Biochemist: What surface of the target does the binder cover? The target is a YtkA-like domain-containing protein from Herpetosiphon, possibly just one domain of it, and the binder is a nanobody.

Target: MLLAVSITACGDNQAVQVPAPVEKTVDGVTLKLTSESPLTPNTDQTWVINVSQNGQPVDNADVYLDIDMPSMPMGQNKPLAKGEGNGNYRAQGIYTMGGAWSVSVFAEFAGKEYQANFDFNVPE

Starting nanobody: DVQLQASGGGSVQAGGSLRLSCVASQNISSFTKIGWYRQVPGSQRERVALIHDDNIDYAGSVEGRFTISRDNAKNSIYLQMNNLKPEDSAVYYCRALFGEIYWGQGTQVTVSS

The predicted pose of the binder on its target:
């Protein structure tokens, strides 16, 4: 005799997962953005940007992010990403509140600036 | 926070000249890099002229025609653009690096043939 027990799920796990990396390619240049922490407001965020051209890592680029909420545009917030070799650059910042955020990656090298925009939702 | 204000754009005939100005809200001698970029709609922003330390770099397409200069007392940089060509038509921006990247608002340059 199998006894069926109904269990009410309590306390939905609201742990925010680290999002998967995202990337875009423009004219043979690939900009890959990796978040290293869960997307939560008012916590330190770290991003790693990988820059490659035709499959080869690009070092010595000027790399920065533009971190903005489209619904509440703010002034300049463009932190630099520090080079770590192998096309990797690390930046830090913060999402000041939950909601829709736009993170644009910029990489400038060899006289051109490449751009990729990525949208994220930061849970409340 | 650094504010950059670019001005001096306009319309000219091919072969003409324009001078762009960019005024910073802080002492420009502190900037690691400061210079001019341009963008045509649908294209990436292109570096035109850059001052970094005591070095000046120009894009090959403007070398010999454009001259960047600075006036630290006025917290300003300038771009003298001579012998302008239709392909120089773009929105021009000044950019500075000082802990972060700072962009000025654009100024339109239109060169008609």
């Amino acid at each position: 005799m199998l006894l069926a027990v109904s269990i009410t799920a309590c306390g939905d796990n609201q742990a925010v997962q680290v999002p998967a990396p995202v990337e875009k390619t423009v004219d043979g240049v690939t900009l890959k953005l990796t978040s290293e922490s869960p997307l939560t407001p008012n916590t330190d965020q770290t991003w790693v940007i990988n820059v490659s051209q035709n499959g080869q890592p690009v070092d010595n680029a000027d790399v920065y992010l533009d971190i903005d909420m489209p619904s509440m545009p703010m002034g300049q917030n463009k932190p630099l990403a520090k080079g770590e070799g192998n096309g990797n650059y690390r930046a830090q910042g913060i999402y000041t509140m939950g909601g829709a955020w736009s993170v644009s990656v910029f990489a400038e090298f060899a006289g051109k600036e490449y751009q990729a925009n990525f949208d994220f939702n930061v849970p409340e | 926070d650094v504010q950059l204000q670019a001005s001096g754009g306009g319309s000219v005939q091919a072969g003409g000249s324009l001078r762009l100005s960019c005024v910073a809200s802080q002492n420009i001698s502190s900037f690691t890099k400061i210079g001019w970029y341009r963008q045509v709609p649908g294209s990436q922003r292109e570096r035109v002229a850059l001052i970094h330390d005591d070095n000046i770099d120009y894009a090959g397409s403007v070398e010999g025609r454009f001259t960047i200069s600075r006036d630290n007392a006025k917290n300003s940089i300038y771009l003298q653009m001579n012998n302008l060509k239709p392909e120089d038509s773009a929105v021009y921006y000044c950019r500075a690096l000082f802990g972060e990247i700072y962009w000025g608002q654009g100024t339109q340059v239109t060169v008609s043939s």

Structural biologist: The site combines strands, which carry target residues such as D62, Y64, E108 and E113, with loops, including the stretch from Q76 to L80. All structures and binding changes here come from a computer's assessment of predicted interfaces, not from measurement. Numbering is sequential along each chain and follows no antibody scheme. Each mutant is made from, and compared with, the best design so far, called the baseline.

Biochemist: Take four mutations in the binder's CDR3 loop: R to Y at position 95, L to I at 97, E to T at 100 and Y to F at 102. What happens?

Structural biologist: Predicted binding is reduced. Neither this mutant nor the starting design can be placed reliably on the target, so contacts cannot explain the loss.

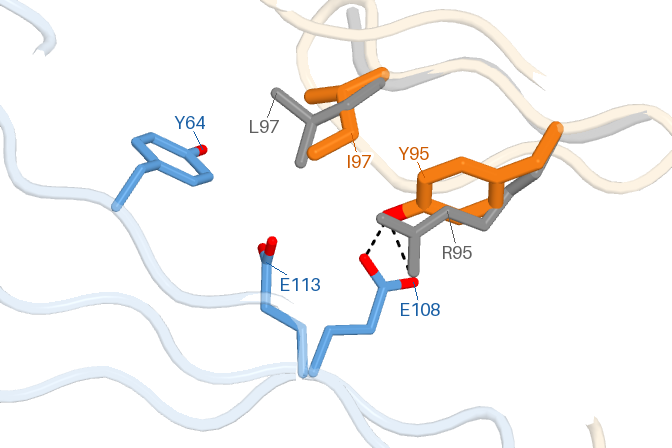
R to Y at 95 and L to I at 97 near target Y64, E108 and E113, with the old binder laid onto the new pose; old side chains are gray, new ones orange and target residues blue. Here and below, any dashes link polar atoms that lie close in one sampled model; the discussion ignores those that don't recur across predictions.

Biochemist: What about S to Q at position 29, in CDR1?

Structural biologist: Predicted binding is essentially unchanged. With either polar side chain, the binder's placement is uncertain.

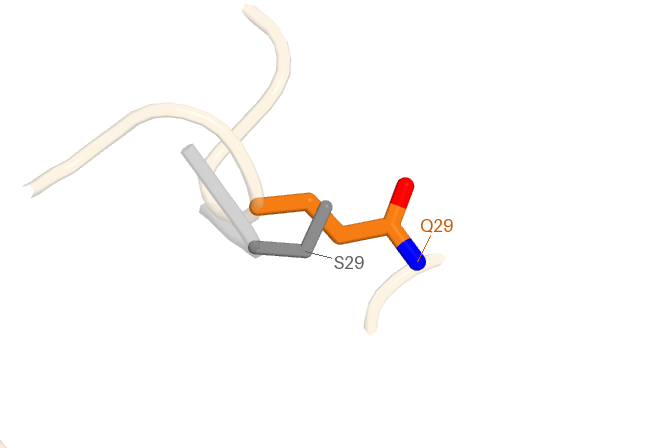
S to Q at position 29, with no target residue close enough to draw.

Biochemist: And Y to E at position 102, in CDR3?

Structural biologist: That mutant is predicted to bind worse. An acid replaces an aromatic ring, but there is no trustworthy pose to show why it matters. The starting design remains the baseline.

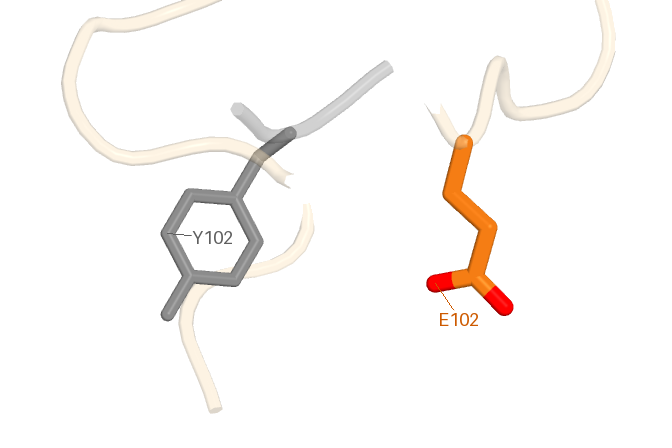
Y to E at position 102, with the old binder laid onto the new pose and no target residue within drawing range.

Biochemist: Suppose CDR3 gets L to I at position 97 and I to V at position 101.

Structural biologist: Predicted binding is improved, and both mutations enter the baseline. A credible pose now appears. Binder V101 rests against target Y64 and forms a backbone-to-backbone hydrogen bond with target K78, while binder I97 grazes target D62 and L80. Both new side chains branch near the backbone, which may suit an extended segment lying along the target, but neither mutation can be credited alone.

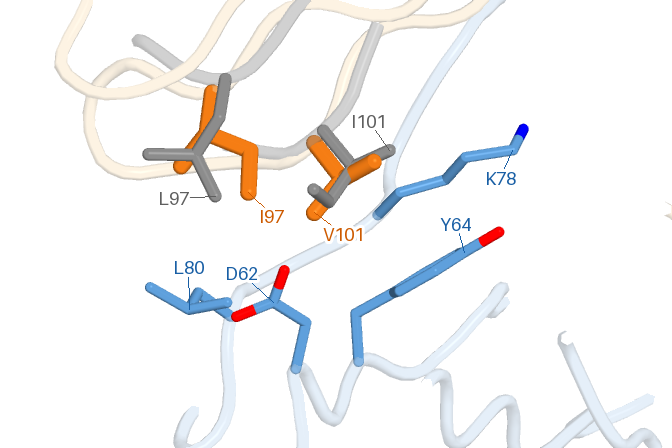
I to V at 101 and L to I at 97, with target D62, Y64, K78 and L80.

Biochemist: What does H to E at position 52, in CDR2, do?

Structural biologist: It improves predicted binding, so E52 is carried forward. The mutation adds negative charge, but neither residue keeps a consistent contact with the target, so the contacts leave this gain unexplained.

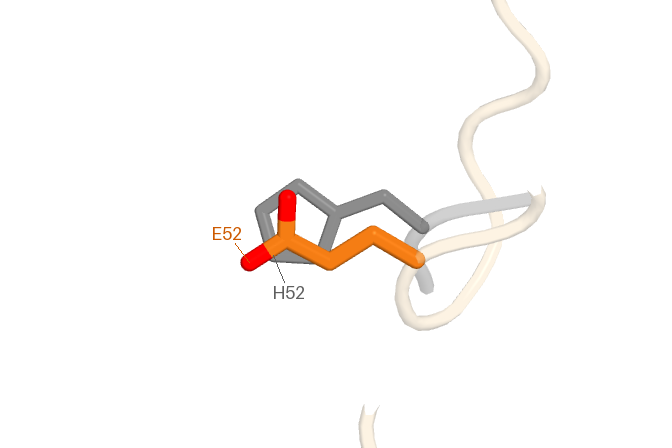
H to E at position 52, with no target residue near enough to show.

Biochemist: Back in CDR3, how does G to I at position 99 fare?

Structural biologist: Predicted binding stays about the same, and G99 is retained. Both residues only brush target L80, so the added hydrocarbon apparently finds little to settle against.

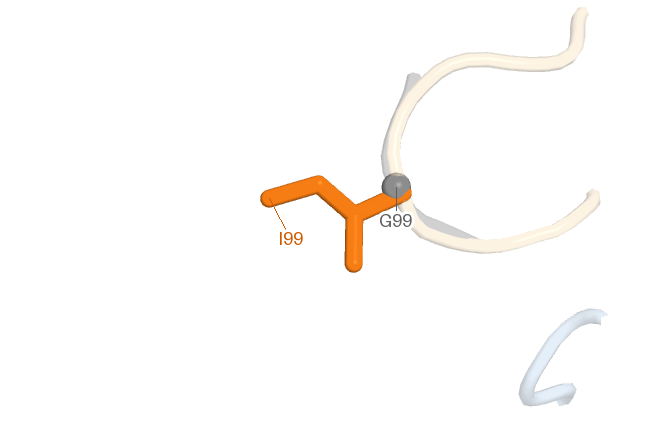
G to I at position 99, with no target residue within drawing range.

Biochemist: And its neighbour, with E to Y at position 100?

Structural biologist: This mutant is predicted to bind far better and becomes the baseline. Binder E100 lies against target K78, whereas Y100 covers both K78 and P79. Binder G99 also gains a backbone-to-backbone hydrogen bond with target L80. An acid might seem the natural partner for lysine, but lysine's long hydrocarbon stem and the adjacent proline offer a surface that plausibly suits a flat ring better.

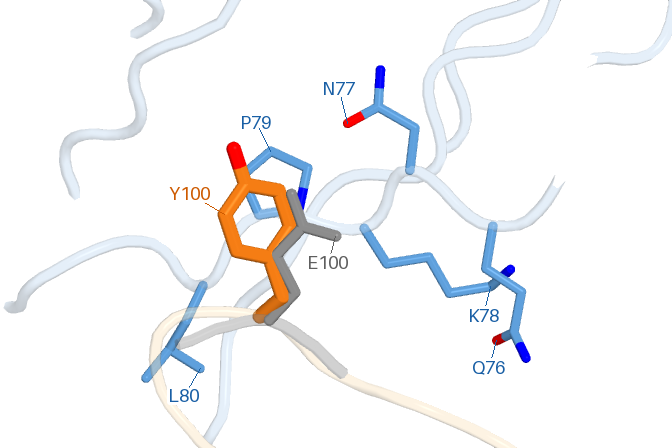
E to Y at position 100, beside target Q76, N77, K78, P79 and L80.

Biochemist: What if S to I at position 30 accompanies I to M at position 97?

Structural biologist: Predicted binding is effectively unchanged, so neither is adopted. Binder position 30, in CDR1, has no stable contact either way. In this baseline, binder I97 sits against target L80. The longer M97 reaches target D62 too, and binder V101 picks up L80, so extra contacts need not bring a gain.

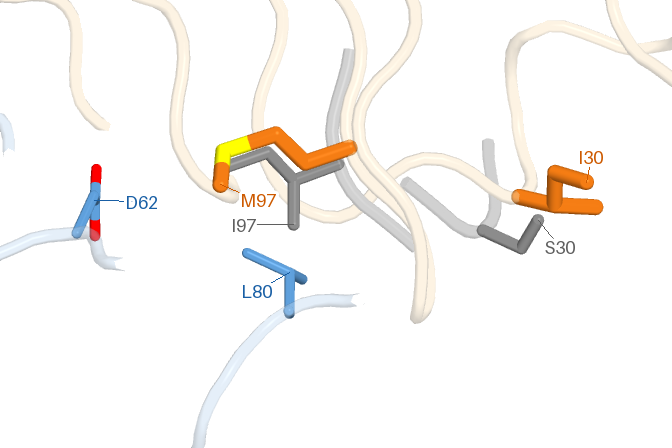
I to M at 97 and S to I at 30, with target D62 and L80.

Biochemist: How about F to G at position 98, in CDR3?

Structural biologist: There is no real change in predicted binding, and the baseline stands. Binder F98 has no lasting target contact and G98 merely skims target L80, which suggests that this ring contributes little to the interface.

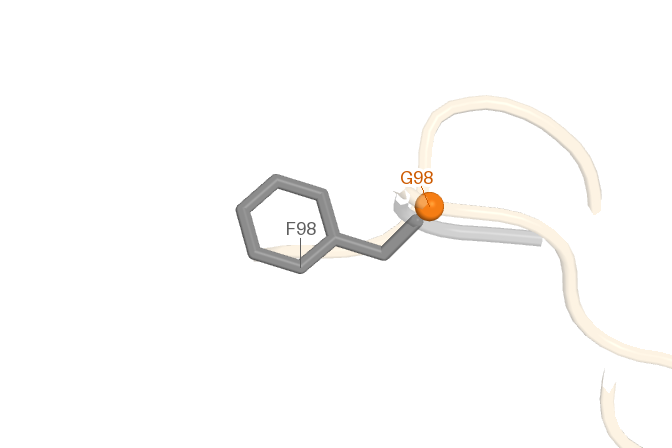
F to G at position 98, with no target residue close enough to draw.

Biochemist: And G to E at position 99?

Structural biologist: Predicted binding holds level, so G99 stays. Both residues make the hydrogen bond to target L80. It joins two backbones, which probably explains why the side chain can vary.

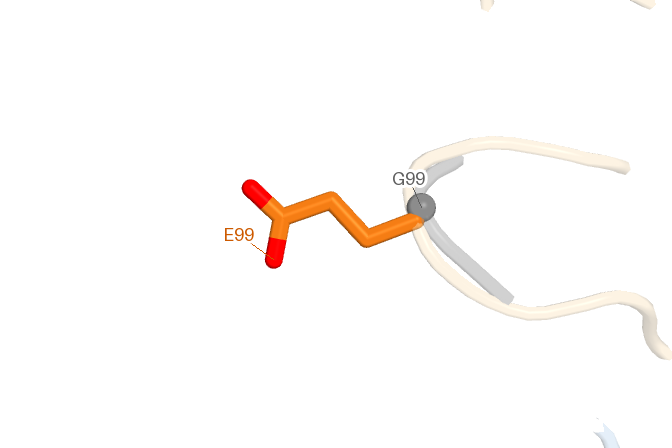
G to E at position 99, with no target residue near enough to show.

Biochemist: What happens with Y to F at position 100?

Structural biologist: The mutant is predicted to bind about equally well, and the baseline keeps Y100. Phenylalanine covers target K78 and P79 just as tyrosine does, implying that the ring does the work and the hydroxyl is dispensable.

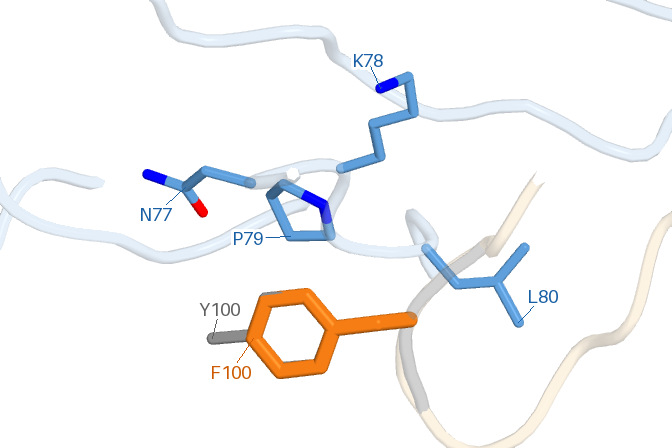
Y to F at position 100, beside target N77, K78, P79 and L80.

Biochemist: Consider Y to R at position 100 together with Y to K at position 102.

Structural biologist: Predicted binding is sharply reduced. In the baseline, binder Y100 lies on target K78 and P79, and binder Y102 lightly touches target Q76. The mutant has no reliable pose. Losing the rings and bringing positive charges near target K78 could both hurt, but the two mutations cannot be separated here.

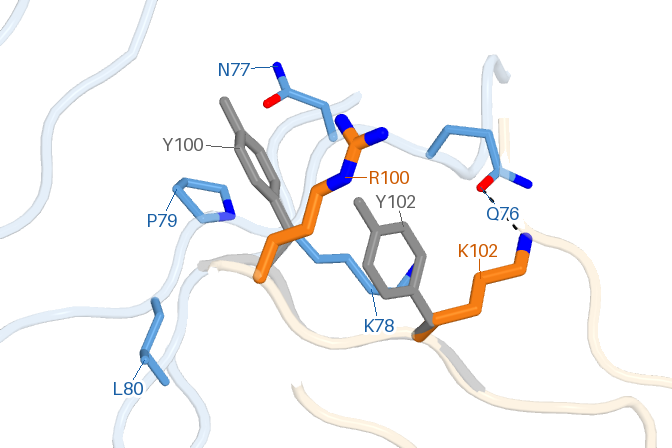
Y to R at 100 and Y to K at 102, with target Q76 through L80.

Biochemist: What about I to L at position 34, in CDR1?

Structural biologist: That leaves predicted binding much as it is, and the baseline too. Neither of these similar hydrophobic residues steadily engages the target.

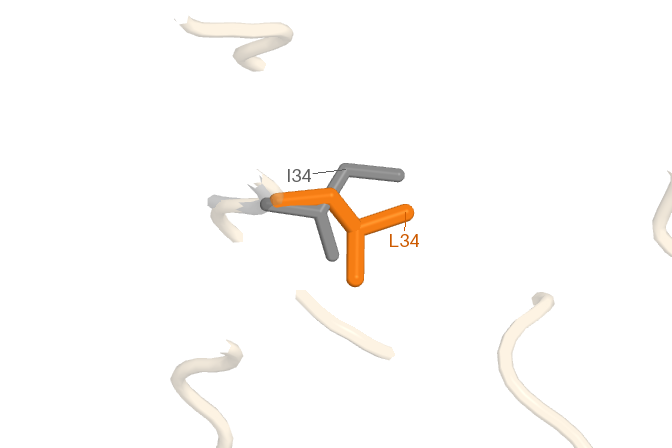
I to L at position 34, with no target residue within drawing range.

Biochemist: And R to K at position 95, in CDR3?

Structural biologist: It is predicted to bind worse, so R95 stays. The binder's arginine forms salt bridges with target D62 and E108, while lysine keeps only the one to E108. Binder R47, in the framework, also loses its packing against target G111. Arginine's broad charged tip can probably span the two acids in a way that lysine's compact one cannot.

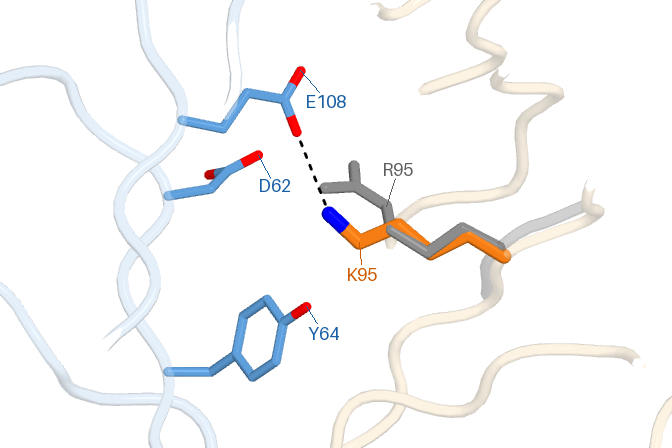
R to K at position 95, with target D62, Y64 and E108.

Biochemist: How about combining K to V at position 33, Y to L at 100, V to P at 101 and Y to N at 102?

Structural biologist: Predicted binding is greatly reduced, and the binder's placement becomes uncertain. Valine cannot reproduce the salt bridge from K33, in CDR1, to target D62. Proline at binder position 101 lacks an amide hydrogen and restricts the backbone, which could disrupt pairing with target K78. The binder's rings at 100 and 102 disappear as well, so any of these mutations may contribute.

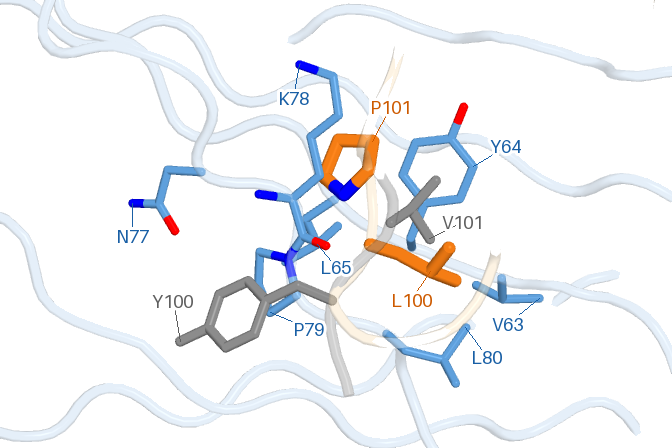
Y to L at 100 and V to P at 101, with the mutant laid onto the earlier design's pose near target residues including Y64, K78, P79 and L80.

Biochemist: What comes of S to R at position 29, S to I at 30, N to K at 55 and I to M at 97?

Structural biologist: Predicted binding is about the same, and none is kept. Binder positions 29 and 30 in CDR1 and 55 in CDR2 have no persistent contacts before or after. Binder M97 again adds target D62 to its contact with L80, and binder V101 again meets L80, without evident benefit.

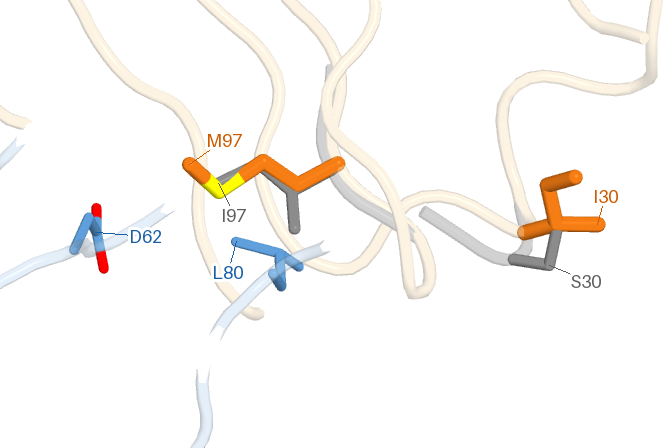
I to M at 97 and S to I at 30, shown with target D62 and L80.

Biochemist: And I to L at position 97 with Y to I at position 100?

Structural biologist: This mutant is predicted to bind far worse. The baseline has binder I97 against target L80 and binder Y100 against target K78 and P79, but no dependable pose survives the mutations. Isoleucine may be a poor substitute for a flat ring, although the return to leucine at 97 could also be responsible.

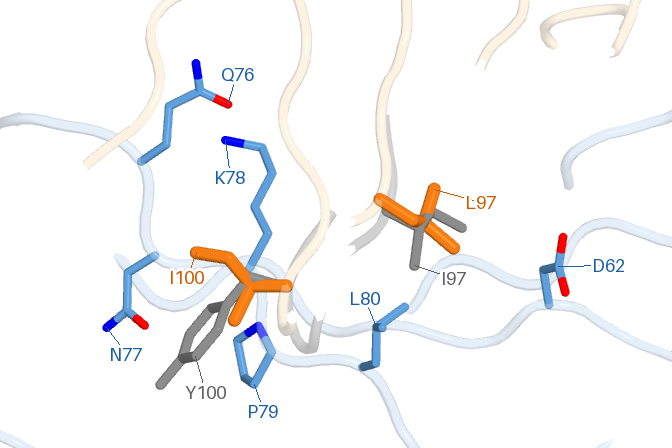
Y to I at 100 and I to L at 97, with target D62 and Q76 through L80.

Biochemist: What about S to Q at position 29, I to M at 97, F to G at 98 and G to E at 99?

Structural biologist: Predicted binding is improved, and all four join the baseline. Binder M97 contacts target D62 as well as L80, G98 brushes L80, and E99 preserves the backbone hydrogen bond to it. Binder Y102 now settles against target Q76, while binder Q29 has no steady contact. None of these mutations brings a gain in the earlier mutants that contain it. Perhaps moving the glycine from 99 to 98 helps the loop fit around M97, but only the combination can be credited.

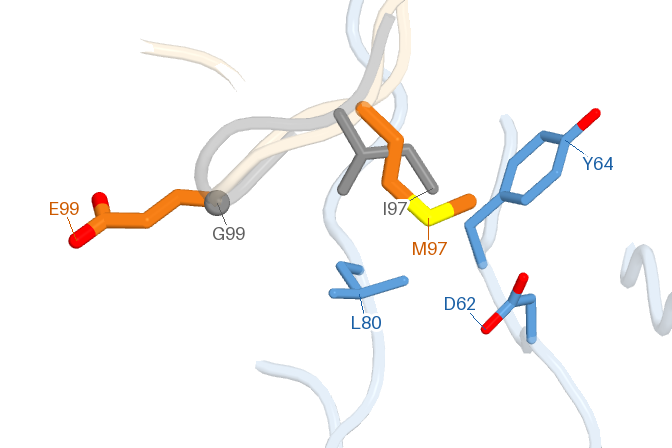
I to M at 97 and G to E at 99, with target D62, Y64 and L80.

Biochemist: Which design comes out best overall?

Structural biologist: That one, which is predicted to bind far better than the starting nanobody. It carries the new residues Q29, E52, M97, G98, E99, Y100 and V101, and its interface is modelled with confidence.

Final nanobody: DVQLQASGGGSVQAGGSLRLSCVASQNIQSFTKIGWYRQVPGSQRERVALIEDDNIDYAGSVEGRFTISRDNAKNSIYLQMNNLKPEDSAVYYCRAMGEYVYWGQGTQVTVSS

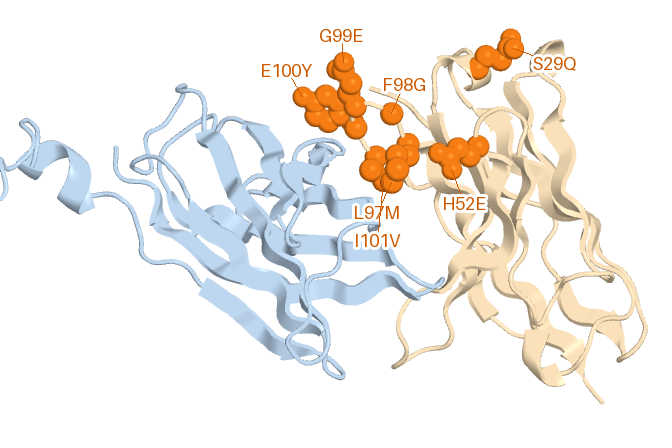
The whole final complex, with the target pale blue, the binder pale orange and the side chains that differ from the start as orange spheres.

Biochemist: So what does this target want from a binder?

Structural biologist: The predictions favor a CDR3 that runs along the target's Q76 to L80 loop, with the backbones of binder positions 99 and 101 hydrogen-bonded to target L80 and K78. They favor an aromatic ring, Y or F, at binder position 100 over target K78 and P79. Around it sit valine at 101 against target Y64, methionine or isoleucine at 97 against target L80, and tyrosine at 102 beside target Q76.

On the strands, the favored design meets acids with positive side chains. Binder K33 pairs with target D62, and binder R95, preferred over lysine, pairs with target E108. The framework takes part too, though no mutant tests it: binder Y37 and R47 engage target E108, R45 pairs with target E113, Q44 hydrogen-bonds to target D27, and W103 contacts target Y64, Q76 and K78.

Binder positions 29, 30, 34, 55, 98 and 99 tolerate the substitutions tried, and glutamate is favored over histidine at 52 for no visible reason. The predictions argue against replacing R95. With less certainty, since those mutations come in groups, they also argue against a nonaromatic residue at 100, proline at 101 and losing the charge at 33.